Target, the carph-isopro domain-containing protein from Rhodobacterales: MYASTKHLIDEFGGYREVAARMGLKATTVHSHMSAGVFPAKWFAAFASLAGEKGKPIPGQELFSFVPLPAPKMSGERGRAA

Starting binder, a nanobody (VHH): QVQLVESGGGLVQAGGSLRLSCAASESISSLLMIGWFRQAPGPEREFVATILISNDRTYYRNSVKGRFTISRDNAKNTVYLQMNNMKPEDTAVYYCAAFKLISSLPFDTDLYWGQGTQVTVSS

Predicted structure:
């Protein structure tokens, strides 16, 4: 649905508006938007914002879901930071 | 801190069915989103299905729509993924993932993962 991080942000009123809604600094949102990918932990926040506005949720390709390193044999914790 | 424990993985023949469970250490109603991702060979875990808690809506990866169903049982703090008509391309480690607000700031979130459960679909 959304072609890029910039397209997603523009559909939601621009990076300042998104930053205000997410409780983030505008420069932080702008930096990730310009880099072309958002942190994985923001996926649910953008999905929630999309639901509020009656818009499709963003595609996962706009977010970095980089796999965690394999757990070491020192007692598994089973979570990400 | 949310702990997530997956179960129900295993070996299934193409066309078969399997149900995954994810037990959460706290109420699912306290989360922003919970669902399933999977990792096959490649650099990233791919989205499979989620429940957005605020509006109770479900979302699916296009390739699993009509075959997979996500559901929850709040009394058991458990989320399920019912996988039907399975295909070899569904072979992956399936991870439960939870997104939780970590402060009073709107959308200030953290992401928690389970240990993963292997699903293998043989032809």
């Amino acid at each position: 649905m959304y072609a890029s991080t910039k397209h997603l942000i523009d559909e939601f009123g621009g990076y300042r508006e998104v930053a205000a809604r997410m409780g983030l600094k505008a420069t932080t949102v702008h930096s990730h938007m310009s880099a072309g990918v958002f942190p994985a932990k923001w996926f649910a926040a953008f999905a929630s914002l999309a639901g509020e506005k009656g818009k499709p949720i963003p595609g996962q390709e706009l977010f970095s879901f980089v796999p965690l390193p394999a757990p070491k044999m020192s007692g598994e914790r089973g979570r990400a930071a | 801190q949310v702990q997530l424990v997956e179960s129900g993985g295993g070996l299934v023949q193409a066309g078969g069915s399997l149900r995954l469970s994810c037990a959460a250490s706290e109420s699912i109603s306290s989360l922003l989103m919970i669902g399933w991702f999977r990792q096959a060979p490649g650099p990233e875990r791919e989205f499979v299905a989620t429940i957005l808690i605020s509006n109770d809506r479900t979302y699916y990866r296009n390739s699993v729509k009509g075959r997979f169903t996500i559901s929850r049982d709040n009394a058991k703090n458990t989320v399920y993924l019912q996988m039907n008509n399975m295909k070899p391309e569904d072979t992956a480690v399936y991870y439960c993932a939870a997104f939780k607000l970590i402060s009073s700031l709107p959308f200030d979130t953290d992401l928690y993962w389970g240990q993963g459960t292997q699903v293998t679909v043989s032809s």

The site centered on a target helix carrying Ala40, Lys41, Phe43, Ala44, Ala45 and Ser48, whose small residues left room for bulky side chains from the binder's CDR loops. CDR3 also reached target Arg21 and Met22, CDR2 met Ile57, and the framework lay against Gln60, Phe65 and Pro67. Residues are numbered sequentially along each chain, without an antibody numbering scheme. All structures and binding effects described here were predicted by computation, and none was measured. Each variant was made from, and compared with, the best design so far, called the working design.

The first variant combined Leu105Val and Tyr112Ser in CDR3. Leu105 had only grazed target Gly23, and Tyr112 had no consistent target contact. The modelled interface deteriorated, and the edits were dropped. Val105 still grazed Gly23 and Ser112 found no partner, so the contacts did not explain the loss.

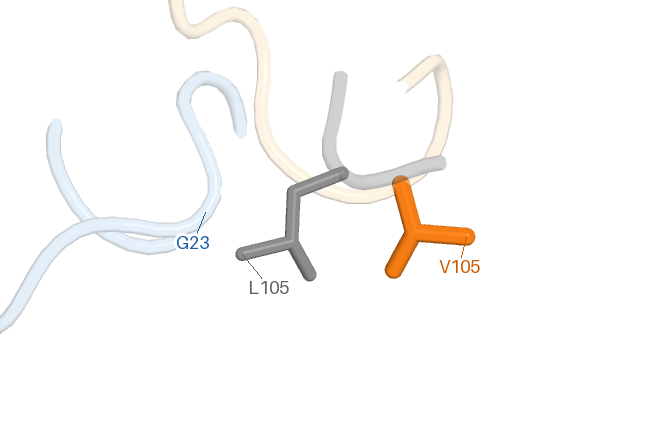
Leu105Val beside target Gly23, with the old side chain in gray, the new one in orange and the target in blue. Only one of the repeated predictions is pictured each time, with dashes for its possible hydrogen bonds; some don't hold up in repeat predictions, and the text doesn't count them.

Phe99Val, Leu105Gln and Phe107Met also lay in CDR3. Phe99 had rested on target Lys41, Phe43 and Ala44, Leu105 beside Gly23, and Phe107 on Arg21, Met22, Ala45 and Ser48. The predicted effect was strongly negative. No reliable binding geometry emerged, plausibly because two broad aromatic surfaces had been removed at once.

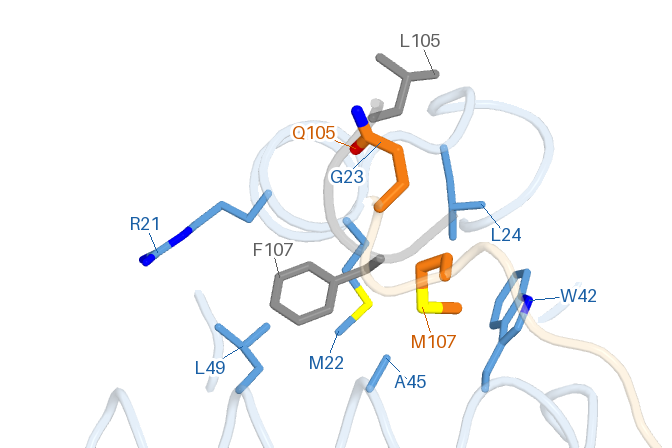
Phe107Met and Leu105Gln with target Arg21, Met22, Gly23, Ala45 and Leu49.

The next variant carried Tyr59Met, Phe99Tyr and Pro106Tyr. Tyr59 in CDR2 had touched target Ile57, Phe99 the central helix, and Pro106 in CDR3, faintly, Arg21 through Gly23. The combination was computed to be highly unfavorable, and the binder could not be placed with confidence. A hydroxyl at position 99 may have been costly to bury, although either accompanying edit could have contributed.

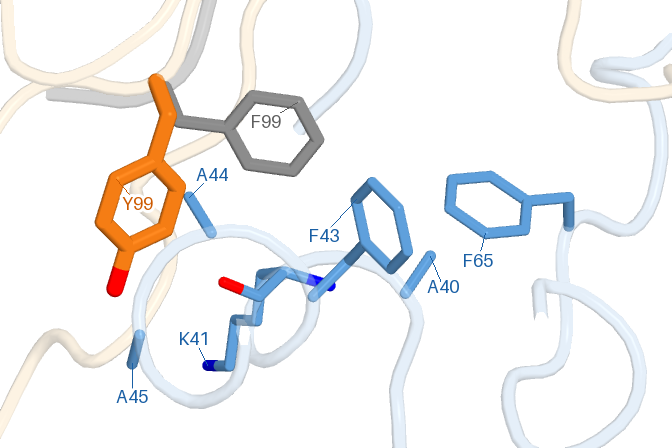
Phe99Tyr, overlaid on the working design's pose, with target Lys41, Phe43 and Ala44.

Asn55Tyr and Tyr59Leu altered CDR2, where Asn55 had brushed target Gly51 and Tyr59 had leaned on Ile57. The modelled interaction was essentially unchanged, and the working design was retained. Tyr55 hydrogen-bonded to the backbone of target Ser48 and Glu52 and lay against both and Gly51, while Leu59 kept the Ile57 contact. The added contacts may have been worth little, or the two edits may have offset each other.

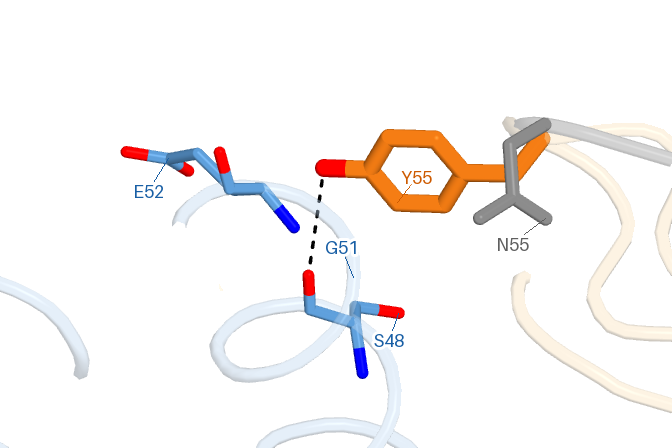
Asn55Tyr with target Ser48, Gly51 and Glu52.

Phe99Tyr was then paired with Leu111Phe. Both original CDR3 residues had touched target Lys41, with Phe99 extending to Phe43 and Ala44, and Leu111 to Ala40. The modelled interaction got much weaker, leaving no dependable pose. Enlarging two side chains that shared one stretch of helix may have crowded it.

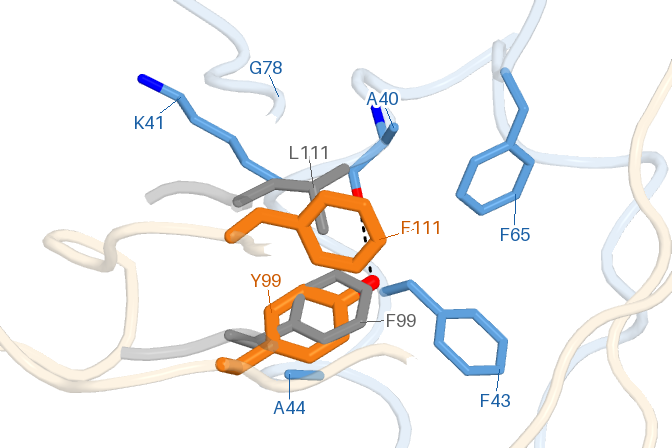
Phe99Tyr and Leu111Phe with target Ala40, Lys41, Phe43, Ala44 and Phe65.

Ser54Asn and Phe99Leu changed a CDR2 serine at the fringe of target Ser48 and the ring covering Lys41, Phe43 and Ala44. The modelled interface deteriorated sharply, and its geometry became uncertain. Since Ser54 had made so little contact, the likelier cause was that leucine, though hydrophobic, could not reproduce the flat face of phenylalanine.

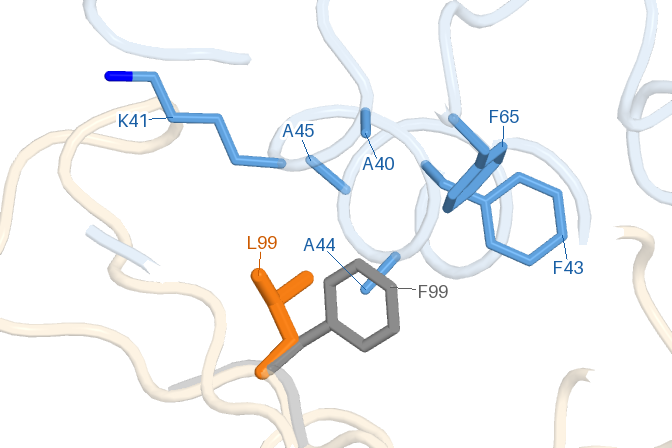
Phe99Leu, superposed on the working design's pose, with target Lys41, Phe43 and Ala44.

Phe99Ile replaced the same ring, alongside Thr109Ser in CDR3, where threonine had hydrogen-bonded to the backbone of target Lys41. This pair was computed to be very unfavorable and gave no trustworthy arrangement of the chains. Serine retained a hydroxyl, which pointed toward the branched isoleucine as the poorer fit, although the threonine methyl may also have mattered.

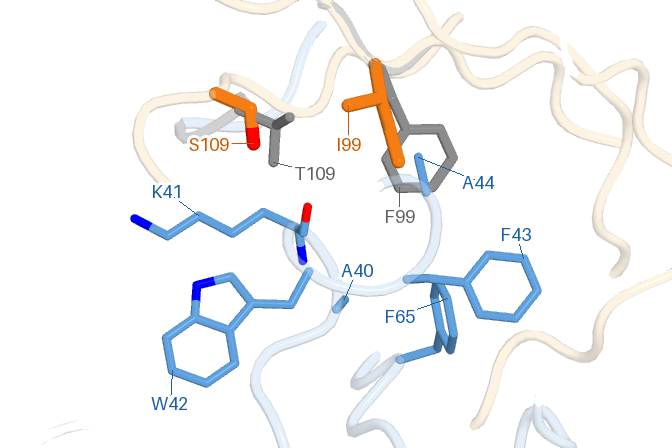
Phe99Ile and Thr109Ser, overlaid on the working design's pose, with target Ala40 through Ala44.

Phe107Tyr, Asp110Thr and Leu111Val were introduced together in CDR3. Phe107 had bridged target Arg21 and Met22 to Ala45 and Ser48, Asp110 had no regular partner, and Leu111 had covered Ala40 and Lys41. A large negative effect was predicted, with no well-defined pose. A polar ring tip at 107 or a shorter reach at 111 could each have spoiled the packing.

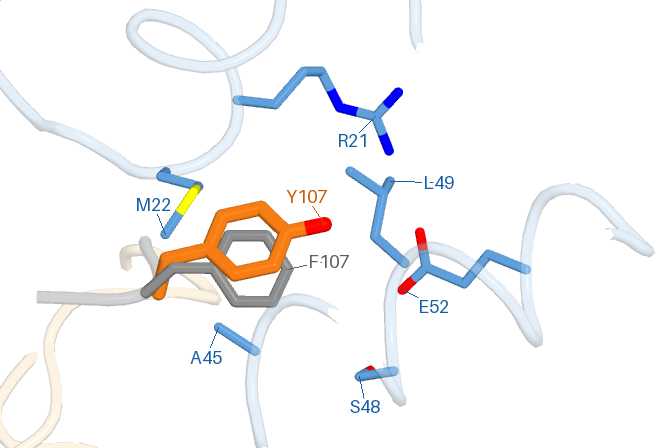
Phe107Tyr with target Arg21, Met22, Ala45, Ser48, Leu49 and Glu52.

Another variant joined Tyr59Pro, at the contact with target Ile57, to Tyr112Phe, at a position without lasting target contact. The modelled interaction got weaker. Pro59 still touched Ile57 and Phe112 remained unengaged, so the contacts offered no explanation. Proline, which lacks a backbone amide hydrogen, may have strained the local binder structure.

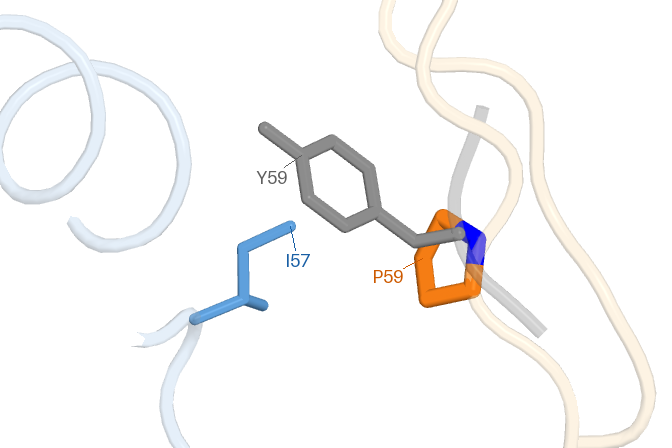
Tyr59Pro beside target Ile57.

Arg57Ala in CDR2 was combined with Asp108Gly and Leu111Ala in CDR3. Of the original residues, only Leu111 had consistently touched the target, at Ala40 and Lys41. The modelled interface deteriorated greatly, and the binder's placement was unresolved. Loss of the leucine's nonpolar bulk was the simplest reading, though effects on loop shape could not be excluded.

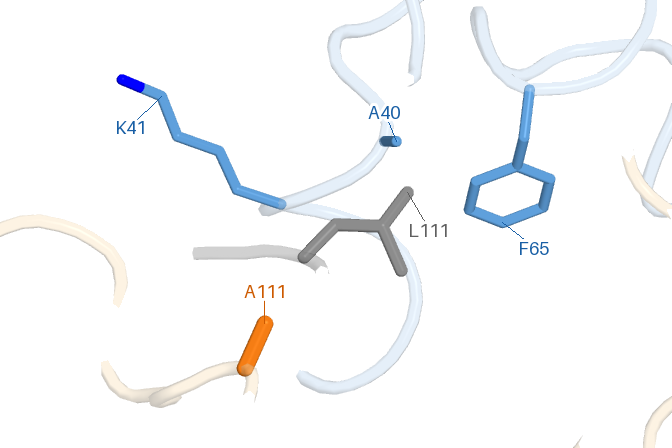
Leu111Ala with target Ala40, Lys41 and Phe65.

Pro106Asn, Phe107Tyr and Tyr112Asp followed. Pro106 had skimmed target Arg21 through Gly23, Phe107 had sat between Met22 and the central helix, and Tyr112 had no stable partner. The set was computed to be strongly unfavorable, yielding no credible pose. A second loss involving Tyr107 suggested that its hydroxyl was poorly accommodated, but neither variant isolated it.

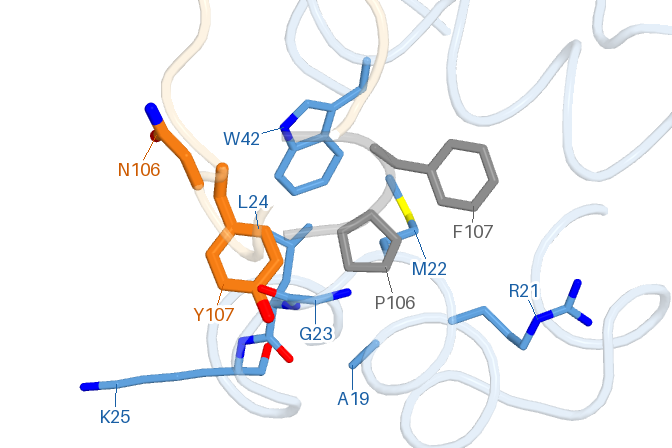
Phe107Tyr and Pro106Asn, superposed on the working design's pose, with target Arg21 through Lys25 and Trp42.

Phe107Arg, Thr109Ser and Leu111Phe altered, respectively, the ring against target Met22 and Ala45, the hydrogen bond to the Lys41 backbone, and the contact with Ala40 and Lys41. The modelled interaction became far weaker, and new contacts could not be assigned reliably. Placing a charge on a largely nonpolar patch was one plausible cause.

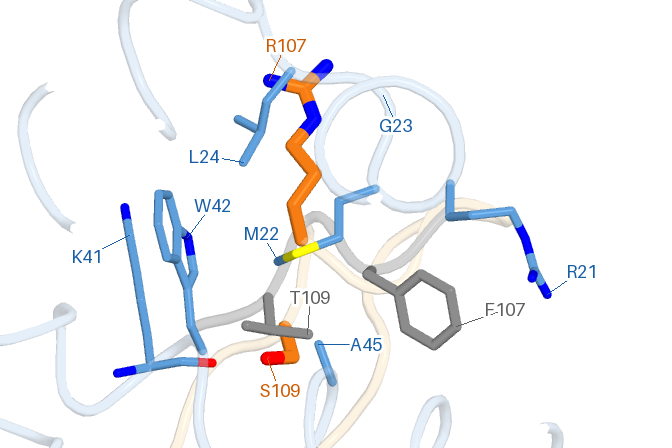
Phe107Arg and Thr109Ser with target Arg21, Met22, Lys41, Trp42 and Ala45.

Leu32Ile, Leu52Tyr and Phe99Arg spanned all three CDRs. Leu32 in CDR1 had touched target Ala44, Leu52 in CDR2 had touched Ser48, and Phe99 had covered Lys41, Phe43 and Ala44. The predicted effect was severely negative, with no settled binding mode. Arginine probably suited neither the hydrophobic surface nor the nearby positive charge of target Lys41.

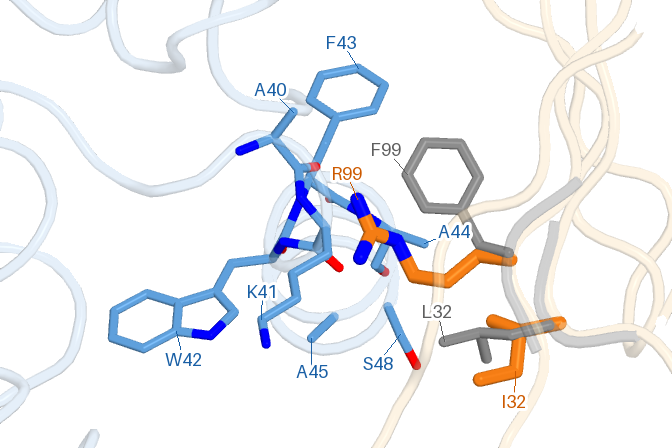
Phe99Arg and Leu32Ile, overlaid on the working design's pose, with target Lys41, Phe43, Ala44 and Ser48.

Met33Leu, Phe99Leu and Leu111Tyr all faced the central helix. Met33 in CDR1 had shared target Phe43 and Ala44 with Phe99, while Leu111 had met Ala40 and Lys41. Here the modelled interface deteriorated markedly, and no convincing pose remained. All three replacements kept substantial nonpolar surface, suggesting that shape mattered as well as hydrophobicity.

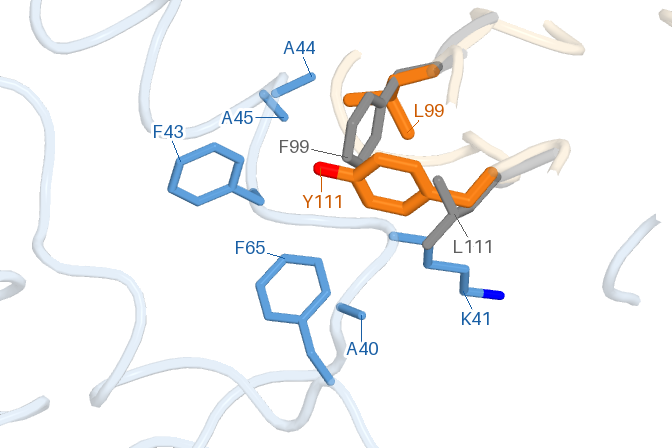
Leu111Tyr and Phe99Leu, superposed on the working design's pose, with target Ala40, Lys41, Phe43 and Ala44.

Met33Val, Leu105Ser and Thr109Val changed residues that had lain against target Phe43 and Ala44, grazed Gly23, and bonded to the Lys41 backbone, respectively. The variant was computed to be highly unfavorable, and its orientation on the target was uncertain. Valine lacked both the reach of methionine and the hydroxyl of threonine, and either deficit could have been responsible.

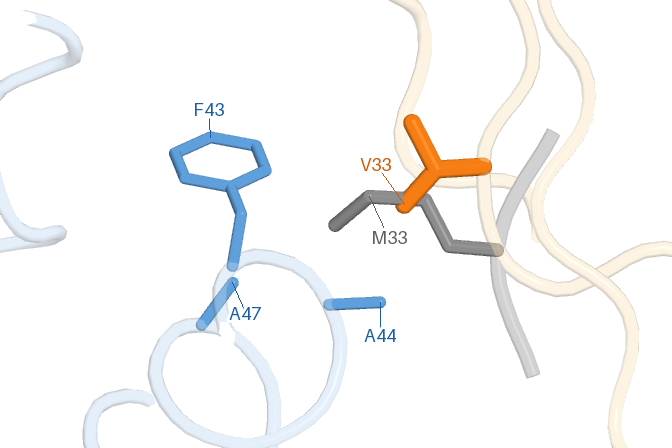
Met33Val with target Phe43, Ala44 and Ala47.

Ser54Arg, Pro106Phe and Asp108Ser were next applied to the starting sequence. Ser54 had lightly touched target Ser48, Pro106 had skimmed Arg21 through Gly23, and Asp108 had no persistent contact. The modelled interface improved, and this variant became the working design. In a shifted pose, Phe106 lay against target Arg21, Met22 and Gly23, and Ser108 hydrogen-bonded to the Met22 backbone, whereas Arg54 had no steady partner. Binder Phe107 stopped packing against Met22 but gained target Leu49 and a backbone-to-backbone hydrogen bond with Arg21, and binder Leu52 reached Ala47. Closer engagement of this helix end by CDR3 probably underlay the gain, although no single edit could be credited.

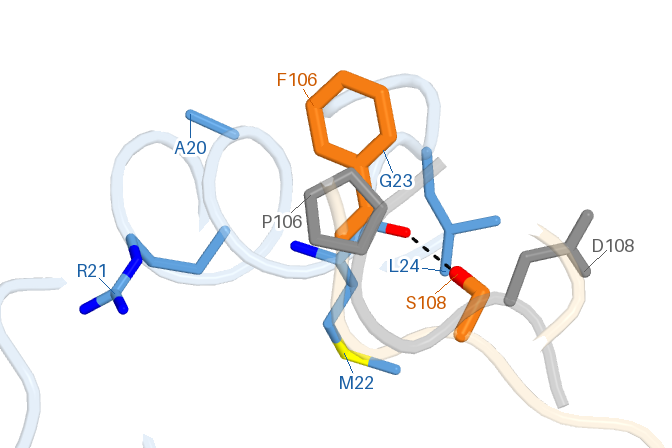
Pro106Phe and Asp108Ser with target Ala20 through Leu24.

Leu52Glu and Ser108Gly were made on that background. Leu52 had rested on target Ala47 and Ser48, and Ser108 had bonded to the Met22 backbone. The modelled interaction got stronger, and both edits joined the working design. Binder Glu52 hydrogen-bonded to target Ser48 while still lying against it, and Gly108 bonded to the Met22 backbone through its own backbone. Elsewhere, binder Leu32 reached Ser48, Met33 exchanged Phe43 for Ala47, and Arg57 hydrogen-bonded to the backbone of target Gly51. The carboxylate could satisfy a serine hydroxyl as leucine could not, and glycine may have eased the approach of the main chains, but their contributions were not separated.

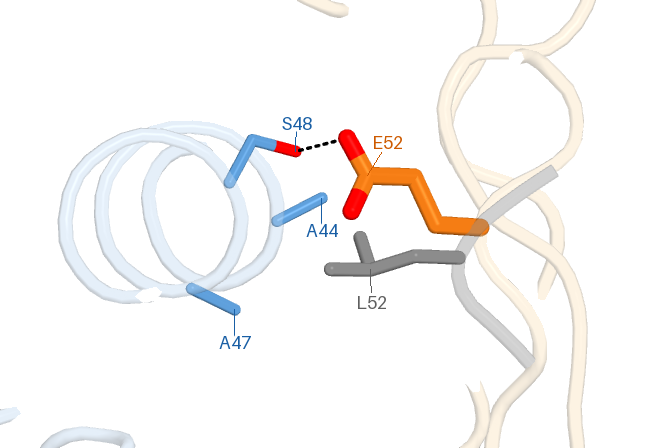
Leu52Glu with target Ala44, Ala47 and Ser48.

Tyr59Lys and Phe99Met replaced the rings that still touched target Ile57 and the Lys41, Phe43 and Ala44 patch, respectively. The predicted effect was strongly negative, and the edits were discarded. No reliable pose was found. As in every other variant that changed position 99, loss of the phenyl ring was a likely cause, though Lys59 may have added to it.

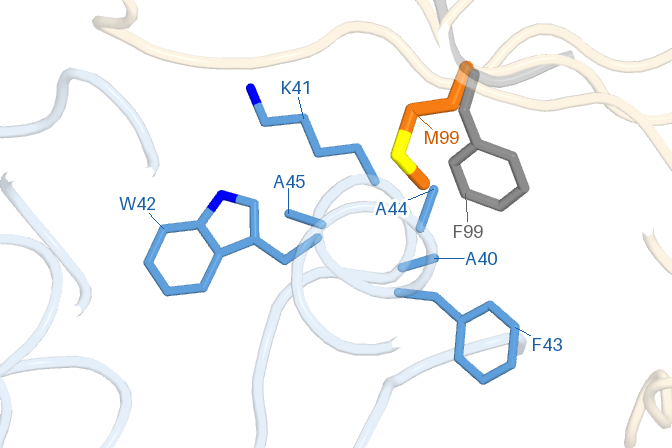
Phe99Met, overlaid on the working design's pose, with target Ala40 through Ala45.

The best design overall carried Leu52Glu, Ser54Arg, Pro106Phe and Asp108Gly: QVQLVESGGGLVQAGGSLRLSCAASESISSLLMIGWFRQAPGPEREFVATIEIRNDRTYYRNSVKGRFTISRDNAKNTVYLQMNNMKPEDTAVYYCAAFKLISSLFFGTDLYWGQGTQVTVSS

Its modelled interface was greatly improved over the start and was predicted with confidence. In the model of this final complex, binder Arg54 formed a salt bridge with target Glu52, a contact not evident when the arginine was introduced.

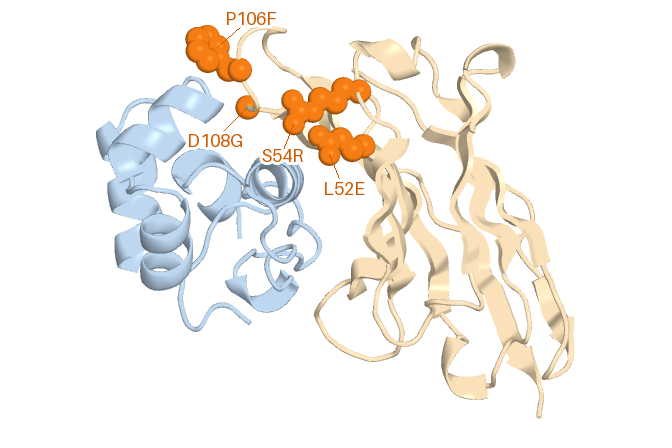
The whole final complex, with the target in pale blue, the binder in pale orange and side chains that differ from the start as orange spheres.

Taken together, the predictions favored a closely fitted hydrophobic core on the target's alanine-rich helix. This comprised binder Phe99 over target Lys41, Phe43 and Ala44, Phe107 against Ala45, Ser48 and Leu49, and Leu111 on Ala40 and Lys41, with the Thr109 hydroxyl bonding to the Lys41 backbone. Binder Leu32 and Met33 flanked this core, while framework Phe37, Phe47 and Trp113, which were never varied, covered target Phe43 and Phe65. Around the edge, the predictions favored an aromatic ring at binder position 106 and a small residue at 108 beside target Arg21 through Gly23, together with a hydrogen-bond acceptor at binder position 52 facing target Ser48.

The predictions disfavored every variant that replaced binder Phe99, Phe107, Thr109 or Leu111, even conservatively, as well as the one with proline at 59. Because edits always came in groups, these preferences were inferred from patterns across variants. The approach they favored was to preserve the shape of the core, keep charges and hydroxyls off its phenylalanine positions, and add packing and hydrogen bonds at its rim.